# Nanobody design review: ribonuclease VapC

Target, ribonuclease VapC from Pseudomonadota: MTGITDRYLLDTNIWSALIRRTNAGLIKRFEGLERGRLALSPIVLGELQVGYYKGDRTPKRLAVIETIRTSSELLTINNRIADTYSQLRAQLEQAGTAIGPNDTWIAAEALHHKLVLVTDNVREFSRVPGLQVENWL

Starting binder, a 118-residue nanobody (VHH): EVQLVESGGGLVQPGRSLTLSCAASGFNVGLFRTGWYRQAPGKQRELVAAIVADRLNYADSVKGRFTISRDNAKNSIYLQMNSLRPEDTALYYCAAGSLWSKDNKVYWGQGTQVTVSS

This is the structural model for those sequences.
């Protein structure tokens, strides 16, 4: 059952796989998403743009980055996200199961907005209590 | 299955206006490069207007007269054609190309005829 609450936050690796065009199943699922189903983390956008700025900056790559931004609701880092991040990071560090710094922010965004995080790093993100995780690869 | 269905073509007098519509199914128009092409008798198919994300691109021959737009809620693309001229007479095609697949396939509608004559 697909409910109106199924909104997705794709991590950098999933976007990179889309950009590289190496997984037809991922592409098919992505291209079929209804309007309003995608959220975009500014941390993820920043990581993707590093690759763009280091590369050849072609019109095609620009069009891809622009399509990612315009097809997704761009999230903001505010005091509520920072609070979620702080509670999550403290919990993970006390448990000895810390995850990467950017991943912790991304997980906090997904928790706060009740998004399904789409990632190929299921092992790491499964350490995050209450986070719904899917792998579309 | 990707499908594009154009409508809105017809016979109009010079100087008049016409709106073409393209209903898309099987994909999200916001994720694709989409646009309108036209082919006049004896000529090659040429780009009229395209939209990718928020960027619009127009052939020089139609700038200022034609406007492309996208309605993501209706999964549709439109071409507003103002100040029509006889030289705009052509079969108009809606087109979509994935930014994401390797094959660079372009999907085409059947076309809708626009005839501008006295």
């Amino acid at each position: 059952m697909t409910g109106i609450t199924d909104r997705y936050l794709l991590d950098t690796n999933i976007w990179s796989a889309l950009i590289r065009r190496t997984n037809a199943g991922l592409i098919k699922r992505f291209e079929g998403l209804e309007r309003g189903r995608l959220a975009l983390s500014p941390i993820v956008l920043g990581e993707l743009q590093v690759g763009y700025y280091k590369g050849d900056r072609t019109p095609k790559r620009l069009a891809v980055i622009e399509t990612i931004r315009t097809s997704s609701e761009l999230l903001t880092i505010n005091n509520r996200i920072a609070d979620t991040y702080s509670q999550l990071r403290a919990q993970l560090e006390q448990a000895g199961t810390a995850i990467g710094p950017n991943d912790t922010w991304i997980a906090a965004e997904a928790l706060h907005h009740k998004l399904v995080l789409v990632t190929d790093n299921v092992r790491e993100f499964s350490r995050v209590p209450g986070l719904q995780v899917e792998n579309w690869l | 299955e990707v499908q594009l269905v154009e409508s809105g073509g017809g016979l109009v007098q010079p100087g008049r206006s016409l709106t073409l519509s393209c209903a898309a199914s099987g994909f999200n128009v916001g994720l694709f490069r989409t646009g309108w092409y036209r082919q006049a008798p004896g000529k090659q198919r040429e780009l009229v207007a395209a939209i990718v994300a928020d960027r619009l691109n127009y052939a020089d021959s139609v700038k200022g007269r034609f406007t492309i737009s996208r309605d993501n809620a209706k999964n549709s693309i439109y071409l507003q054609m103002n100040s029509l001229r006889p030289e705009d007479t052509a079969l108009y095609y809606c087109a979509a190309g994935s930014l994401w697949s390797k094959d660079n396939k372009v999907y085409w509608g059947q076309g809708t005829q626009v005839t501008v004559s006295s």

The site on VapC is mostly helical. It has a hydrophobic patch formed by L18, F30, V64 and I68, with charged R21, E31, K60 and E66 and polar T67, T70 and S71 nearby.

The starting binder rests W100 of CDR3 on that patch. Binder N28 in CDR1 hydrogen-bonds to the backbone of target E31 and L33, and binder R55 in CDR2 forms a salt bridge with target E66.

Mutations are always in the binder and are made on the template, the best design so far. Numbering is sequential along each chain and follows no antibody scheme. All structures and binding effects here are computed predictions, not measurements.

## 1. G30Q+S101D+N104D

Predicted affinity for G30Q+S101D+N104D is greatly improved. Binder G30 only grazes the target, whereas Q30 hydrogen-bonds to the backbone of target T70 and lies against S71. Binder D101 keeps serine's backbone hydrogen bond to target R21. D104 turns an unengaged position into a salt-bridge partner for target R21 and K60, while binder N72 loses contact with target R35.

The new hydrogen bond and charge pairing plausibly drive the gain, though no mutation is tested alone. This design becomes the template.

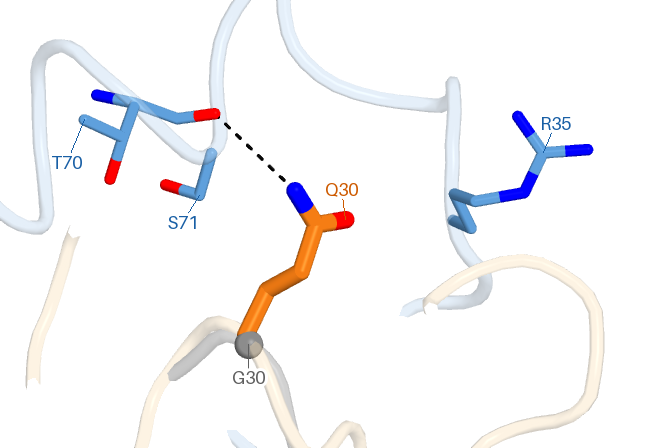
G30Q near target R35, T70 and S71, with the old side chain gray, the new one orange and target residues blue. Each close-up shows one of several predicted models, with close polar atoms joined by dashes; only those that persist from model to model count as bonds in the text.

## 2. L31D+L99I+K102E

Given L31D+L99I+K102E, the design is expected to fall far short of the template in binding. It cannot be placed reliably, so only the old contacts offer clues. Binder L31 sits against target F30 and E31, where aspartate would trade hydrophobic contact for likely repulsion. Binder L99 contacts target R21 and T67, and K102 brushes R21, so changes there may also contribute. The template stays.

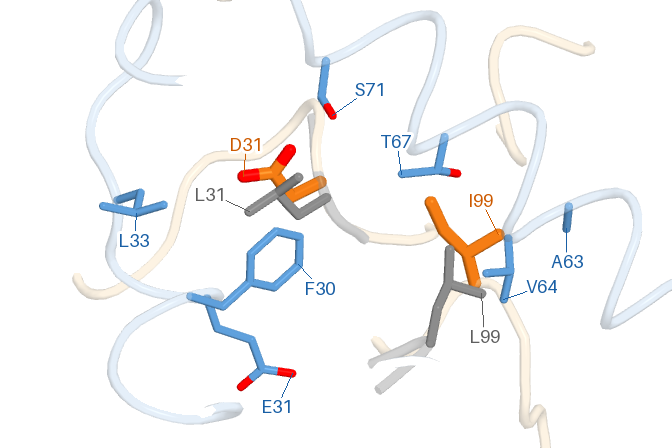
L99I and L31D laid onto the earlier pose, with target F30, E31, V64 and T67.

## 3. A53T+L99W

For this binder, A53T+L99W is predicted to hinder binding severely. Binder A53 lies against target E66 and L99 against target T67, on the same helix. Both replacements are larger and may crowd it, but no dependable complex emerges to confirm this. Neither is kept.

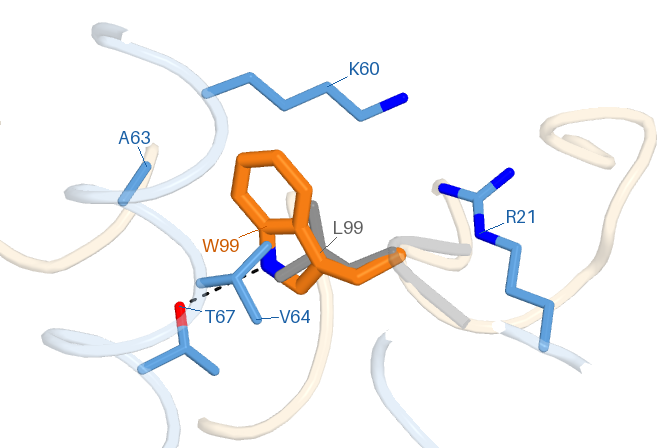
L99W with target R21, K60, A63, V64 and T67.

## 4. N28H+R55L+W100M

The modelled binding of N28H+R55L+W100M trails the template's by a wide margin, and its placement is uncertain. Leucine cannot reproduce R55's salt bridge to target E66, methionine lacks W100's broad ring for the hydrophobic patch, and histidine may disturb N28's bonds to the target backbone. Any of these could explain the loss, and all are dropped.

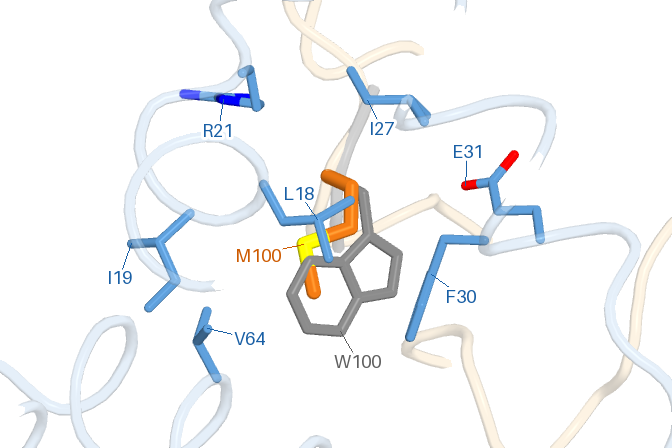
W100M with target L18, I27, F30, E31 and V64.

## 5. T34L+G97E

The computed interface for T34L+G97E is likely better than the template's. Neither position contacts the target consistently, before or after, although binder V52 now rests on target A63. Direct contacts at the mutated positions do not explain the gain; an effect on loop shape is one possibility. Both mutations join the template.

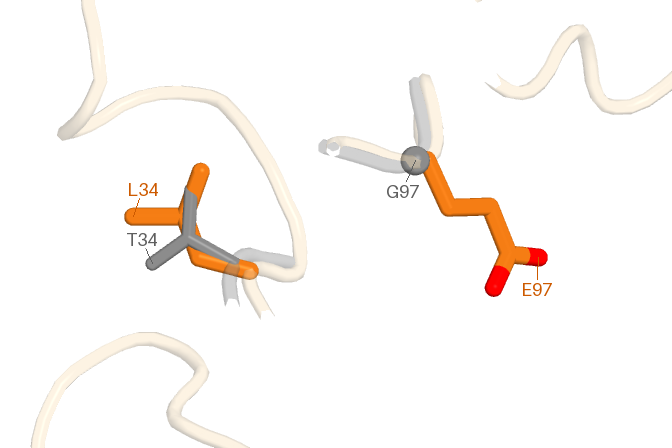
T34L and G97E, with no target residue near enough to draw.

## 6. Q30G+K102R

The binder bearing Q30G+K102R is predicted to underperform the template. Returning to glycine removes the hydrogen bond to target T70 and leaves only slight contact with T67 and S71. Binder R102 remains peripheral, skimming target R21 and T22. The lost glutamine is the likelier cause, consistent with design 1, and the template is unchanged.

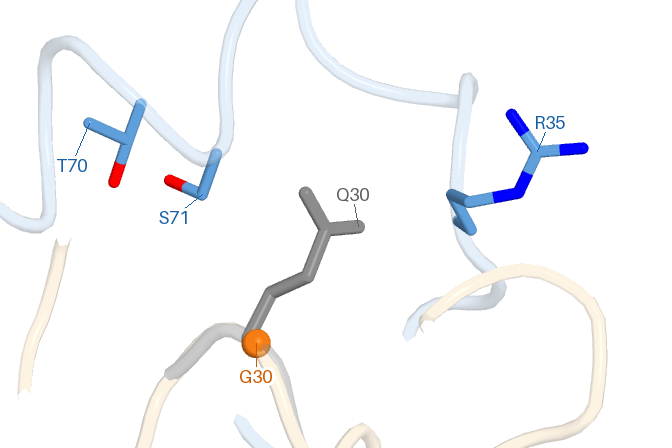
Q30G with target R35, T70 and S71.

## 7. N28L+W100V

Predicted affinity for N28L+W100V is badly compromised. Valine reaches only target I19 and V64, giving up most of tryptophan's footprint. The binder shifts, and its L28 settles on target L18, F30 and E31 without asparagine's hydrogen bonds. Binder Q30 also loses its bond to target T70, and binder L31 and F32 leave target E31. New contacts with target V64 and T67 apparently cannot compensate, and the pair is discarded.

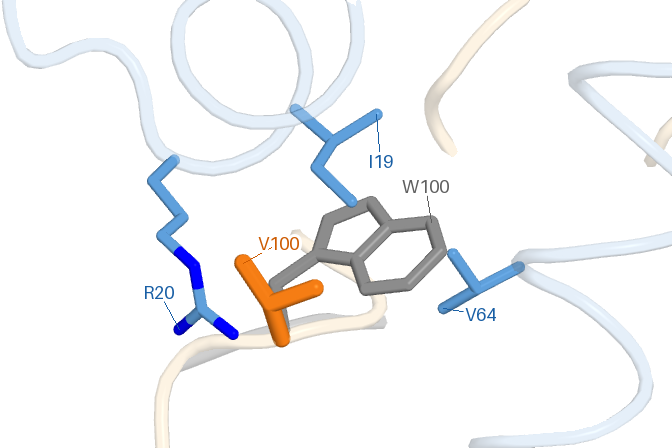
W100V with target I19, R20 and V64, the old binder laid onto the new pose.

## 8. L31Y+V52I+A53T

With L31Y+V52I+A53T, binding is expected to be much weaker than the template's. Binder Y31 keeps target F30 and E31 and extends to L33, L38 and S71. Binder I52 stays on target A63, while T53 holds target E66 and exchanges T70 for T67.

However, binder Q30 loses its hydrogen bond to target T70, and binder L99 leaves target K60. The added bulk may push neighboring residues out of position, so wider contact need not mean a better fit. None is carried forward.

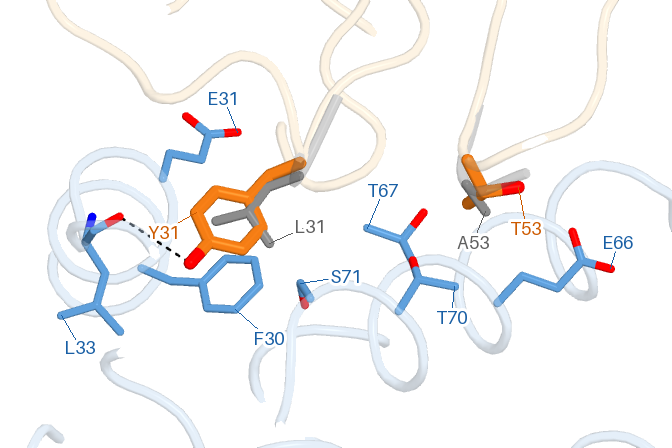
L31Y and A53T with target F30, E31, L33, E66, T67 and S71.

## 9. L99I+D104I

L99I+D104I strongly hinders predicted binding. Isoleucine at 104 gives up the salt bridges to target R21 and K60 and finds no lasting partner. Binder I99 keeps target T67 but trades K60 and A63 for V64. Binder W100 gains contact with target R21, yet CDR1 loosens: N28 loses its hydrogen bonds and Q30 comes off target S71. Lost charge pairing is a plausible cause, though the altered branching at 99 may share it. The template stands.

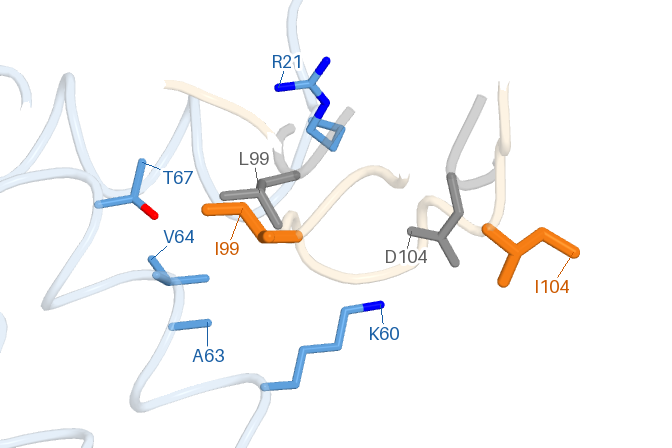
L99I and D104I with target R21, K60, A63, V64 and T67.

## 10. Q30S+D54R+K105E

In modelled binding, Q30S+D54R+K105E lags far behind the template and finds no clear orientation. Serine may be too short to reach the backbone of target T70 as Q30 does. Binder D54 only grazes T70 and K105 has no stable target contact, so the old contacts say little about the two charge reversals. The design is set aside.

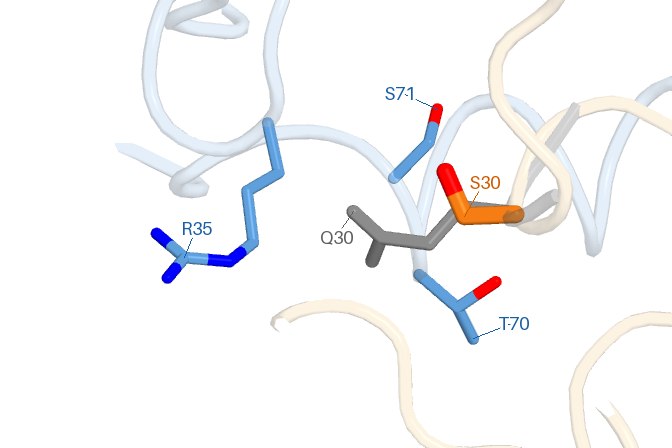
Q30S with target R35, T70 and S71.

## 11. N28S+F32L+D101S

The computed interface for N28S+F32L+D101S is likely far worse than the template's. Binder S28 and L32 both disengage, and binder L31 and S98 also lose target E31, so the cluster around that glutamate comes apart. Binder A53 leaves target T70, and S101 only brushes target R21. Because serine at 101 supports the backbone bond to R21 in the starting binder, this last loss may reflect the wider disturbance. The mutations are not retained.

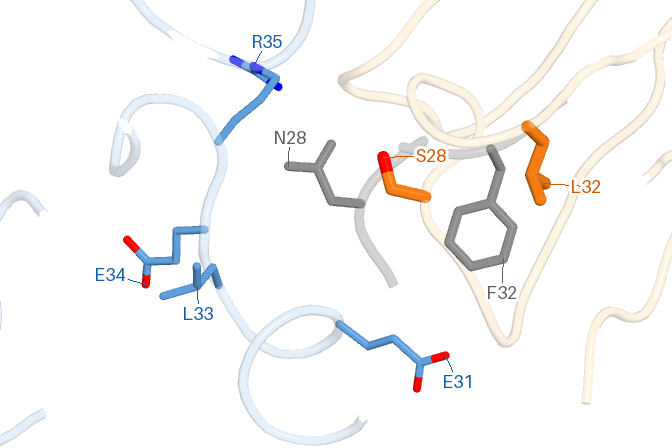
N28S and F32L with target E31, L33, E34 and R35.

## 12. N28H+R55Y+W100Y

The binder carrying N28H+R55Y+W100Y is expected to perform far below the template, and no trustworthy complex results. Tyrosine at 100 is still aromatic, but brings a smaller ring and a polar hydroxyl to the hydrophobic patch. As in design 4, binder N28 and R55 change too, so the effect of replacing W100 cannot be separated out. The template is kept.

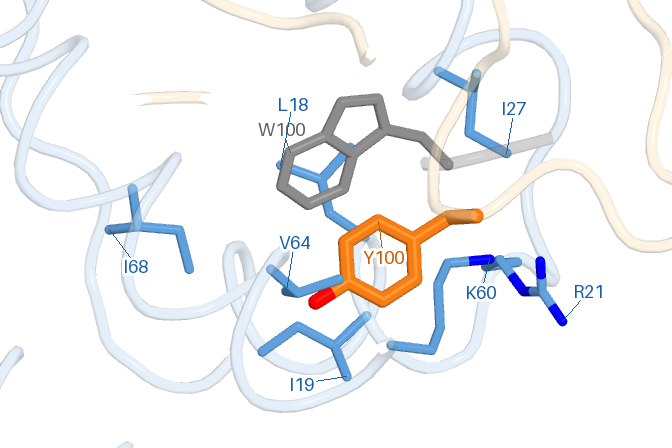
W100Y laid onto the earlier pose, with target L18, I19, I27, V64 and I68.

## 13. A53H+K102E+D104E

Predicted affinity for A53H+K102E+D104E is sharply reduced, with no well-defined binding mode. Histidine may not fit where binder A53 meets target E66 and T70. Binder E104 retains its charge, but its extra length could misalign the salt bridges to target R21 and K60, and E102 reverses a nearby charge. All three are dropped.

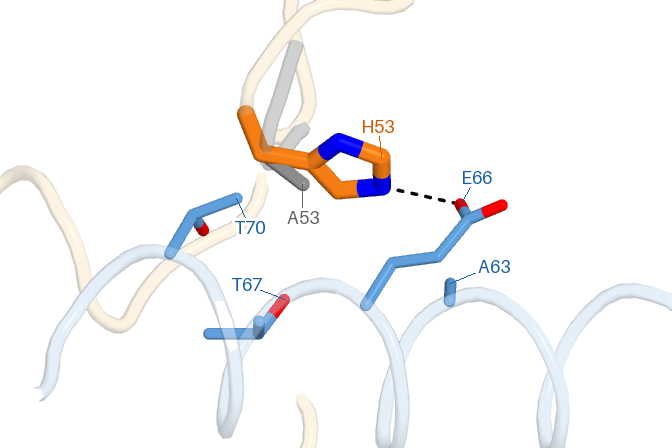
A53H with target A63, E66, T67 and T70.

## 14. F27R+D101S

Given F27R+D101S, the design is expected to bind far less well than the template, and its position is unresolved. The contacts explain little: binder F27 scarcely meets target E31, and D101 bonds to target R21 through backbone. Phenylalanine at 27 often supports the CDR1 fold, which arginine might upset, and losing an acid near R21 could also matter. Neither mutation is adopted.

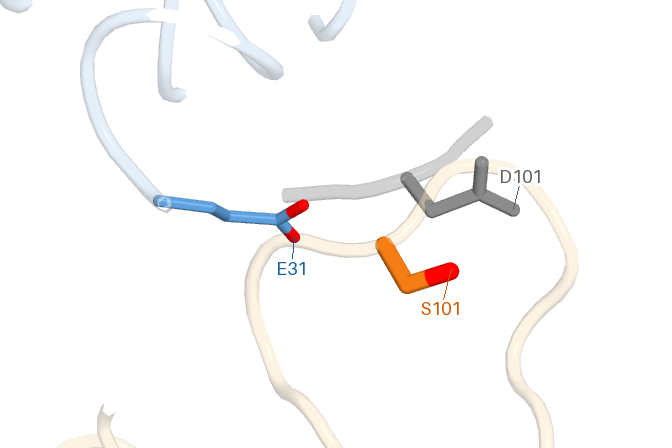
D101S, with target E31 drawn.

## 15. F27I+A53K+D54L

F27I+A53K+D54L is predicted to hinder binding greatly, and yields no credible placement. Lysine at 53 could in principle pair with target E66, but like threonine and histidine it may be too large for alanine's space. Replacing binder F27 and D54, both marginal contacts, may also reshape the loops. The template again stays.

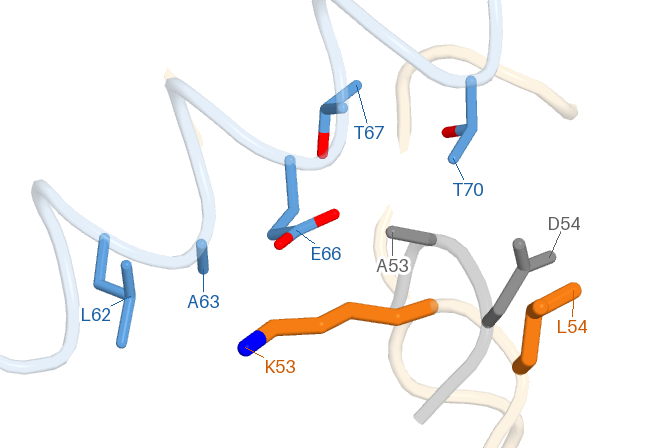
A53K and D54L with target L62, A63, E66, T67 and T70.

## Final design and target preferences

The best overall is design 5, carrying G30Q+T34L+G97E+S101D+N104D. It is predicted to bind far better than the starting nanobody, with a confidently modelled interface.

Final sequence: EVQLVESGGGLVQPGRSLTLSCAASGFNVQLFRLGWYRQAPGKQRELVAAIVADRLNYADSVKGRFTISRDNAKNSIYLQMNSLRPEDTALYYCAAESLWDKDDKVYWGQGTQVTVSS

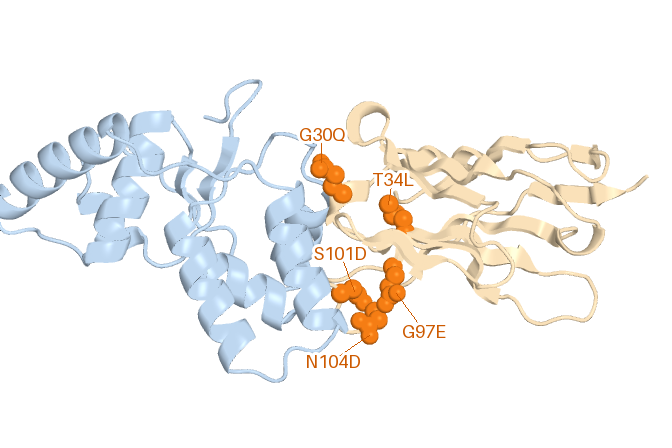
The final complex, with the target pale blue, the binder pale orange and side chains that differ from the start as orange spheres.

The predictions favor a large hydrophobic ring, binder W100, on the patch around target L18, F30, V64 and I68, with binder L99 alongside. They also favor surrounding target E31 with hydrogen bonds from binder N28 and S98 and nonpolar contact from binder L31 and F32.

Around this core, the preferred binder has a long polar Q30 reaching the backbone of target T70, a basic R55 facing target E66, and an acidic D104 bridging target R21 and K60, with D101 also bonded to R21. Binder V52 and a small A53 fit against the target helix, while L34 and E97 appear to help indirectly as a pair.

The predictions disfavor designs that add bulk at binder 31 or 53, shorten Q30, or replace F27, N28, R55, L99, W100 or D104. Every design combines mutations, so these preferences for individual positions remain inferences.